# Antibody Fv substitutions against a Hymenobacter thioredoxin

Target, thioredoxin from Hymenobacter: MTFVSQLSPPPHTTDTAVLLVLLPITTNDSRQQHRIRVALEQLQQQLSPAIRVLKIDEATHPAVVHSFHAQQLPACVLVRQGVELWRQQGLPDAENEVALLLSKLTYNDPTCTVS

Starting Fv: VH: EVQLQQSGTVLARPGTSVKMSCKASGYTFTNYDIHWVKQRPGQGLEWIGSIYPGDGKTNYKQKFKGKAKLTAVTSASTAYMEVNSLTNEDSAVYYCTRSSSLLHFSYWGQGTLVTVSA VL: DIQMTQTTSSLSASLGDRVTIGCRASQDIDDALNWYQQKPDGAVRLLIYYTDLSGSGVPSRFSGSGSGTHFSLTISNLEQEDIGTYFCHQIYSDSLTFGSGTKLEIK

Co-folded model of the target and the binder:
Amino acid sequence: MTFVSQLSPPPHTTDTAVLLVLLPITTNDSRQQHRIRVALEQLQQQLSPAIRVLKIDEATHPAVVHSFHAQQLPACVLVRQGVELWRQQGLPDAENEVALLLSKLTYNDPTCTVS
Amino acid sequence: EVQLQQSGTVLARPGTSVKMSCKASGYTFTNYDIHWVKQRPGQGLEWIGSIYPGDGKTNYKQKFKGKAKLTAVTSASTAYMEVNSLTNEDSAVYYCTRSSSLLHFSYWGQGTLVTVSA
Amino acid sequence: DIQMTQTTSSLSASLGDRVTIGCRASQDIDDALNWYQQKPDGAVRLLIYYTDLSGSGVPSRFSGSGSGTHFSLTISNLEQEDIGTYFCHQIYSDSLTFGSGTKLEIK
């Protein structure tokens, strides 16, 4: 598995959006995995409860990661109710992308409570 | 609207092959995997394999390697599955389905019934 | 291959009941599990993806839970349209194994 089960889970609703963070096999180093997990936990705190962060490693879940057909890994993909809303190449940056990610929900849900 | 239209019922004899089709519409055919799923009468669902029409790359469950062949014709937005060396165990409904994010199969064809009998 | 076990092959319940359908994996698959409904006419529909996330248009009375090796699908307030067979589906490994299914009948 990714380390998704090690992240603090947000309150769940049926329309909770998910930010999928897709990691290549080359991030299998335990020190790098630890740094990424810490960064994603910080991001999760800023995105709760509107967006749940899930880390998915190619090393343990190659089929899931490959199904996105990303041009490069790492990448992240925002999904809501099974529909892809947005994606980018690279890891998410908590300082610059929280507002951007939340804005993707506002367009698709006028009653969004995140902000 | 995403739709997957499958070819019709096939009656086949043991030892022959069958090739069935799955015509996709309502989305960019080359951007998503097509998966194939087998269901024997009164039994559960069994994943066979997948094809990415964008580059033709296939993945198969080990049991079906050499037994099933997945292809796609991008100009016709159609995926195909050929099952060879048919036996009674191959009598089943075969579904095509398109995966979405997190490998969930959100769109399903109506199924193709294959009956193998002497 | 990862084996997915649904020990209850069929169950019968009344309208308005709460029903829980279980699924076990032969190894830890984290949260990489989906649920599908197959109607009696053969039509298949995604209900829940990645353990507890709802598919588009799926009624809120369907919910999923679990992790690791034990997962469940709960249907609250059963309705006539819920008749069908429910399958779990692991997406952790390349084999993409389905459970054997649980047939739900309403009396």

Binder residues are marked HC (heavy chain) or LC (light chain) and numbered sequentially along each chain. Unmarked residues belong to the target. All structures and outcomes here are computed predictions, and none comes from an assay.

## The site

In the starting design, CDR-H3 covers a largely hydrophobic patch. HC Ser101 touches Phe68 and Val79, HC Leu102 meets Leu20 on a strand, and HC Leu103 lies against helical Ala63, Val64 and Ser67. Around this patch, HC Asp33 and HC Tyr52 hold His69, LC Asp30 and LC Tyr92 flank His61, and LC Asp52 forms a salt bridge with Arg52.

Each mutant is compared with the baseline, the best design up to that point.

## LC Ile91 to Leu, LC Leu96 to Arg

This CDR-L3 pair is predicted to be strongly deleterious. LC Ile91 packs against Val64 in the baseline, while LC Leu96 has no steady contact. The mutant has no reliable pose, so the altered shape and the added charge are both only suspects.

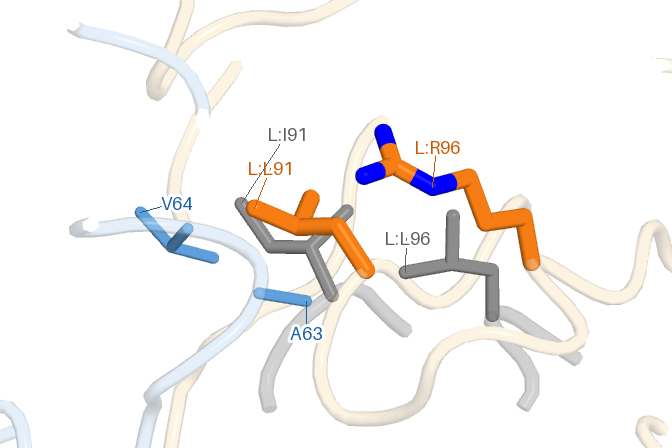
LC Ile91 to Leu and LC Leu96 to Arg near Ala63 and Val64, with old side chains gray, new ones orange and target residues blue. Here and below, any dashes link polar atoms that lie close in one sampled model; the description keeps to bonds found in a majority of the models.

## LC Asp30 to Gly, LC Ala32 to Ser, LC Tyr92 to Ser

The modelled interaction gets weaker, and the complex cannot be placed with confidence. LC Asp30 and LC Tyr92 normally rest on His61, which LC Ala32 grazes. Removing a carboxylate and an aromatic ring probably leaves that histidine unsupported.

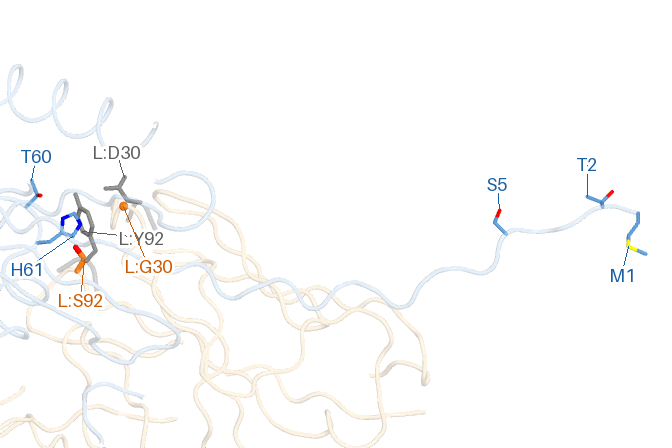
LC Tyr92 to Ser and LC Asp30 to Gly, with Thr60 and His61.

## LC Leu96 to Thr

Threonine here is expected to reduce affinity. The leucine has no stable target contact and the mutant's pose is uncertain, so contacts offer no explanation.

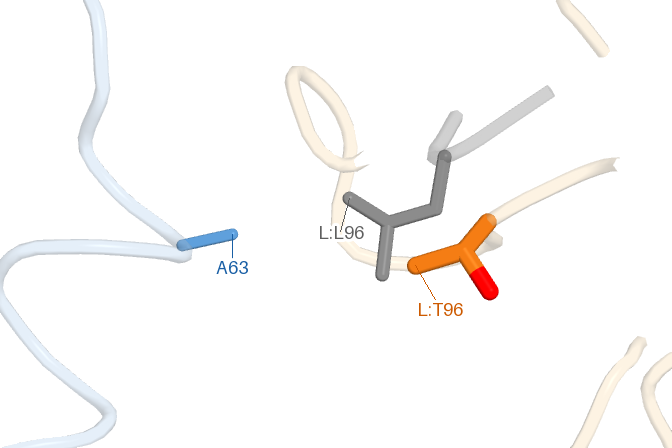
LC Leu96 to Thr beside Ala63.

## HC Ser100 to Gln

This CDR-H3 substitution is predicted to be beneficial and becomes the baseline. Serine only brushes Gly82, whereas the longer glutamine hydrogen-bonds to its backbone. That bond apparently outweighs the loss of packing between LC Asp52 and His12.

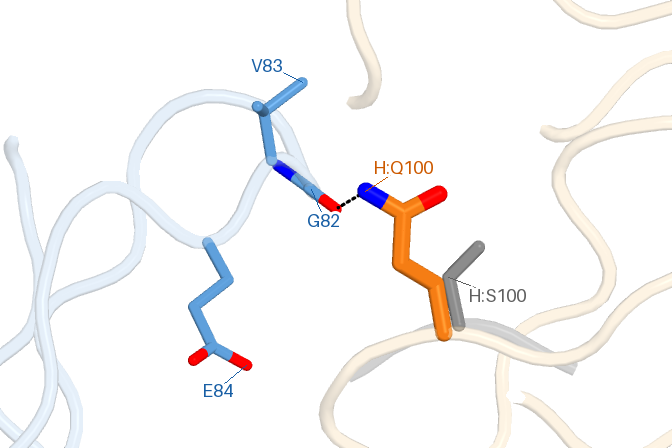
HC Ser100 to Gln, with Gly82, Val83 and Glu84.

## HC Gln100 to Phe

With phenylalanine, the modelled interaction gets weaker. The ring spreads over Gly82, Val83 and Glu84 but cannot keep the hydrogen bond, and HC Ser101 leaves Val79. This exposed backbone seems better served by a polar partner than by bulk.

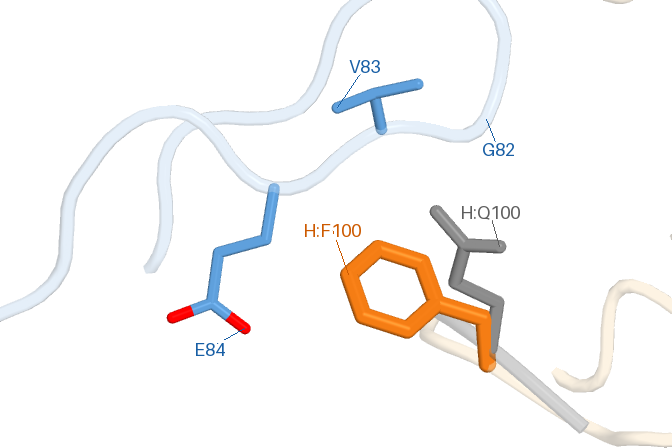
HC Gln100 to Phe, with Gly82, Val83 and Glu84.

## LC Leu53 to Asp, LC Asp94 to Tyr

The double mutant is superior by the score and is carried forward. In CDR-L3, LC Tyr94 packs on Ala63, which the aspartate hardly reached. In CDR-L2, LC Asp53 gives up Val18 and merely skims Pro11.

The pose shifts: HC Arg98 takes over backbone bonding at Gly82 from HC Gln100 and HC His104, and HC Tyr32 bonds to the Glu84 backbone. An aromatic ring plausibly suits nonpolar Ala63, but neither substitution is tested alone.

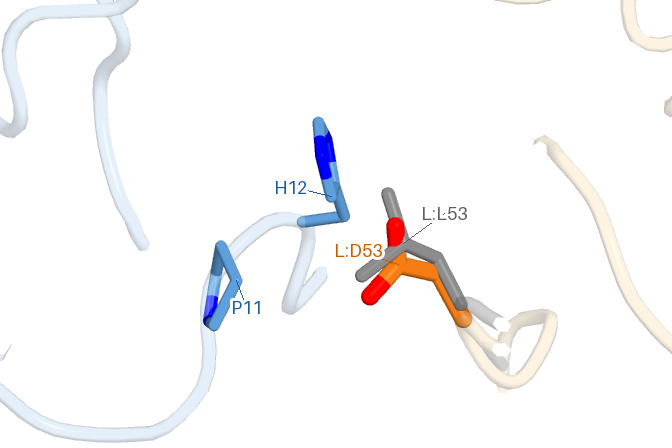
LC Leu53 to Asp near Pro11 and His12, with the old binder overlaid on the new pose.

## HC His104 to Asn

Asparagine at this CDR-H3 position is inferior by the score. It bonds to the Gly82 backbone where the histidine now has no steady contact, and HC Gln100 regains its bond. However, the pose moves and the HC Tyr32 and HC Arg98 bonds disappear, apparently an unfavorable trade.

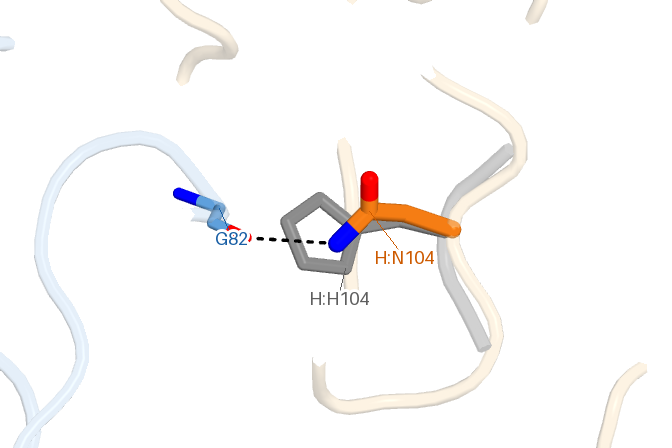
HC His104 to Asn beside Gly82, with the old binder overlaid on the new pose.

## HC Ile34 to Met, LC Asp53 to Leu, LC Ile91 to Val

Together these are expected to reduce affinity. LC Leu53 recovers Val18, CDR-H1's HC Met34 stays off the target, and LC Val91 grazes Ala63 and Val64 as the isoleucine does. The pose shifts, and the likely costs are the HC Tyr32 and HC Arg98 bonds and HC Leu102's packing on Val64.

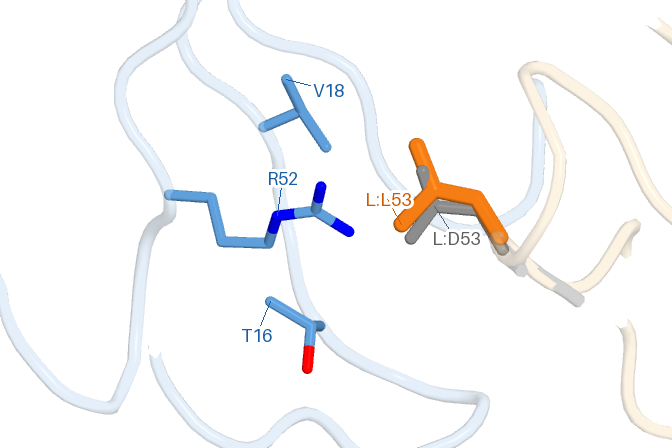
LC Asp53 to Leu near Thr16, Val18 and Arg52, with the old binder overlaid on the new pose.

## LC Ile91 to Val

On its own, valine makes the modelled interaction much weaker, and no dependable pose emerges. The isoleucine's slight contact with Ala63 and Val64 does not account for so large an effect.

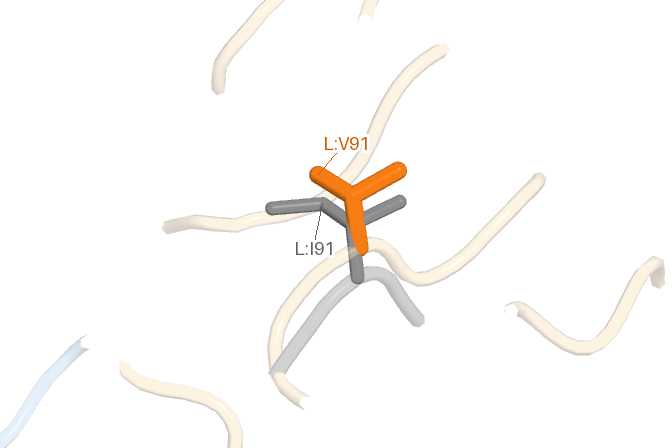
LC Ile91 to Val, with no target residue near enough to draw.

## LC Ile91 to Val, LC Leu96 to Thr

This pairing is predicted to be strongly deleterious. LC Val91 grazes only Ala63, and LC Thr96 loses the leucine's faint contact with it. HC Leu102 comes off Leu20 and Phe68, and LC Tyr92 off Thr60, suggesting that the smaller side chains unsettle neighboring loops in this baseline.

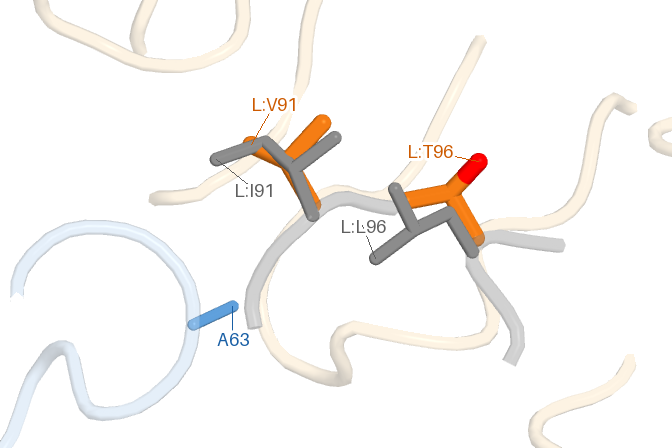
LC Ile91 to Val and LC Leu96 to Thr beside Ala63.

## HC Arg98 to Thr, LC Tyr49 to His, LC Ser56 to Gln

The triple mutant is far inferior by the score. HC Thr98 loses the arginine's bond to Gly82, and LC His49, in the framework, loses the tyrosine's bond and packing with His12. LC Gln56 firms up a marginal contact with Thr14, probably too little to offset two shortened anchors.

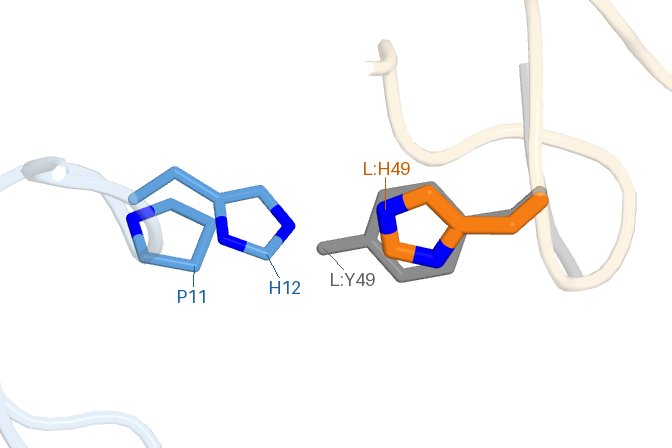
LC Tyr49 to His, with Pro11 and His12.

## HC His104 to Asn, LC Asp53 to Leu, LC Ile91 to Val

This combination is expected to enhance affinity and becomes the baseline. In a shifted pose, HC Asn104 and HC Gln100 both bond to the Gly82 backbone, LC Leu53 returns to Val18, and LC Tyr49 packs on Val79. LC Val91 still barely reaches the helix, and the HC Tyr32 and HC Arg98 bonds are lost.

Each substitution has already appeared in an inferior mutant. The new pose may pay off only when the Gly82 bonds and the Val18 packing come together.

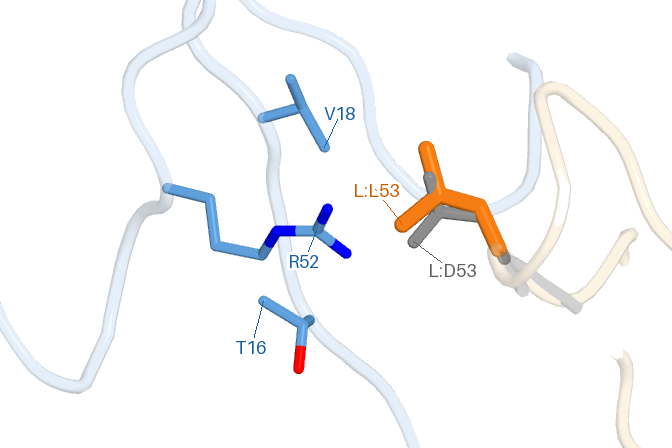
LC Asp53 to Leu among Thr16, Val18 and Arg52, with the old binder overlaid on the new pose.

## HC Lys57 to Glu, LC Leu96 to Thr

The pair is predicted to be neutral, so the baseline stays. Neither new side chain holds the target. LC Tyr94 gains Pro62 and a bond to His66, while HC Leu103 loses Ala63, and these changes may cancel.

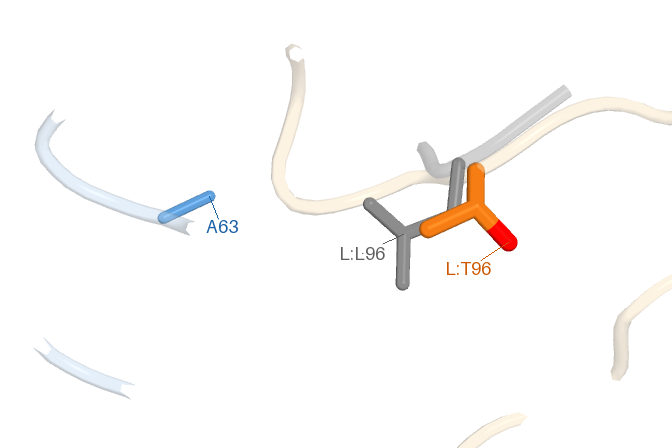
LC Leu96 to Thr near Ala63.

## HC Ile34 to Met, HC Phe105 to Leu, LC Leu96 to Thr

The modelled interaction is essentially unchanged, and the mutant is not kept. None of the new residues makes steady contact. LC Tyr94 bonds to His66, while HC Leu103 slips off Ala63 and Val64. The cost of LC Thr96 appears to depend on its surroundings.

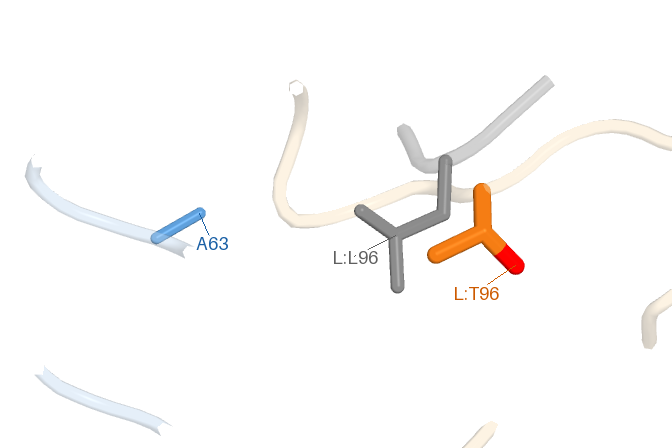
LC Leu96 to Thr, with Ala63.

## HC Lys57 to Glu, HC Phe105 to Leu

This mutant is level by the score, leaving the baseline in place. HC Glu57 in CDR-H2 just brushes His66, HC Leu105 stays clear of the target, and LC Tyr50 loses Leu54. Both substituted positions look peripheral.

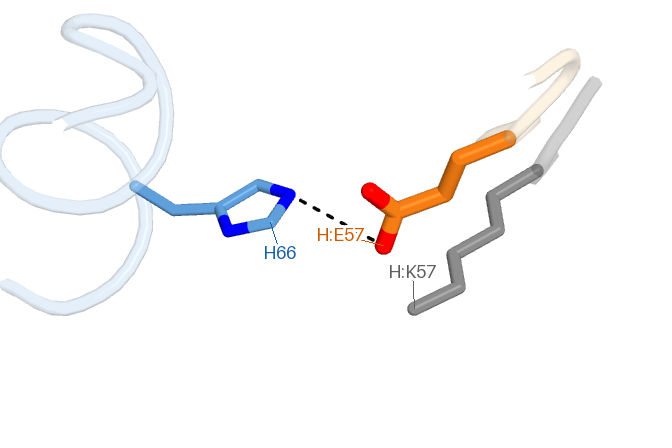
HC Lys57 to Glu beside His66.

## HC Ser101 to Asn, LC Asp52 to Gln, LC Val91 to Phe

These are expected to reduce affinity sharply. HC Asn101 keeps Phe68 and Val79 and adds a Gly82 bond, and LC Phe91 packs on Met1 and Val64. But uncharged LC Gln52 cannot keep the Arg52 salt bridge, and the pose shifts, pulling HC Leu102 off Phe68 and HC Leu103 off Ala63. Lost charge, added bulk or both could be responsible.

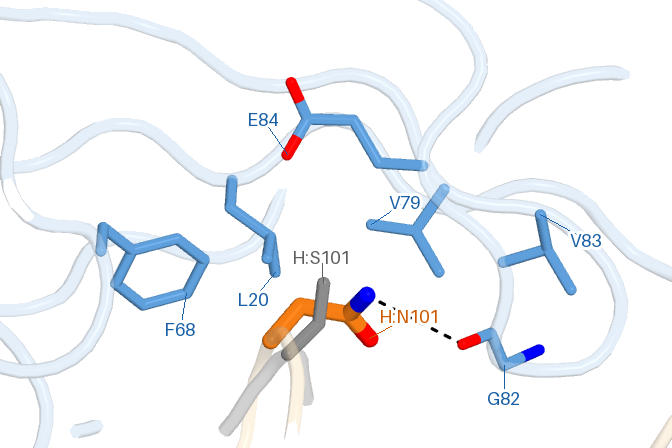
HC Ser101 to Asn, with Leu20, Phe68, Val79 and Gly82.

## Final design

The best design carries HC Ser100 to Gln, HC His104 to Asn, LC Ile91 to Val and LC Asp94 to Tyr, with LC Leu53 restored. Its modelled interaction is much stronger than that of the starting Fv, and its interface is predicted with confidence.

Final Fv: VH: EVQLQQSGTVLARPGTSVKMSCKASGYTFTNYDIHWVKQRPGQGLEWIGSIYPGDGKTNYKQKFKGKAKLTAVTSASTAYMEVNSLTNEDSAVYYCTRSQSLLNFSYWGQGTLVTVSA VL: DIQMTQTTSSLSASLGDRVTIGCRASQDIDDALNWYQQKPDGAVRLLIYYTDLSGSGVPSRFSGSGSGTHFSLTISNLEQEDIGTYFCHQVYSYSLTFGSGTKLEIK

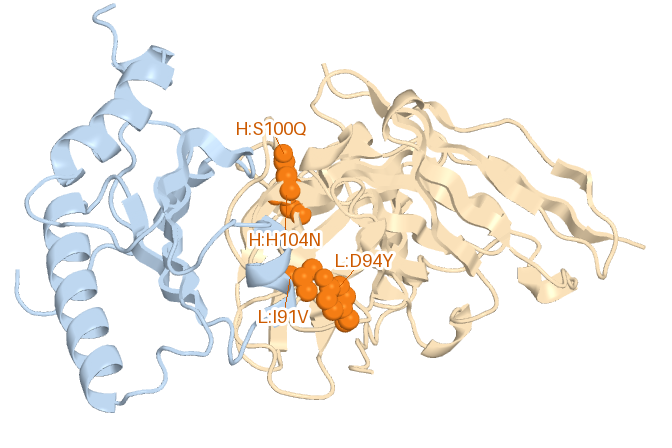
The final complex, with the target pale blue, the binder pale orange and side chains that differ from the start as orange spheres.

## What the target wants

The predictions favor a hydrophobic center: HC Leu102 on Leu20 and Phe68, and HC Leu103 on the Ala63 to Ser67 helix, beside a small HC Ser101. LC Tyr94 extends this cover over Ala63, while LC Leu53 and LC Tyr50 meet Val18 and Leu54.

At the rim they favor polar partners. The amides of HC Gln100 and HC Asn104 and the hydroxyl-bearing LC Tyr49 bond to backbone at Gly82, and acidic LC Asp52 pairs with Arg52. Each of two histidines takes an aspartate and a tyrosine: LC Asp30 and LC Tyr92 at His61, HC Asp33 and HC Tyr52 at His69.

The models argue against phenylalanine at HC position 100 and against combinations that trim the His61 partners, shorten LC Tyr49 or remove the salt bridge. LC positions 91 and 96 call for caution despite their slight contacts. HC Asn104 and LC Val91 are favored only in combination, alongside LC Leu53.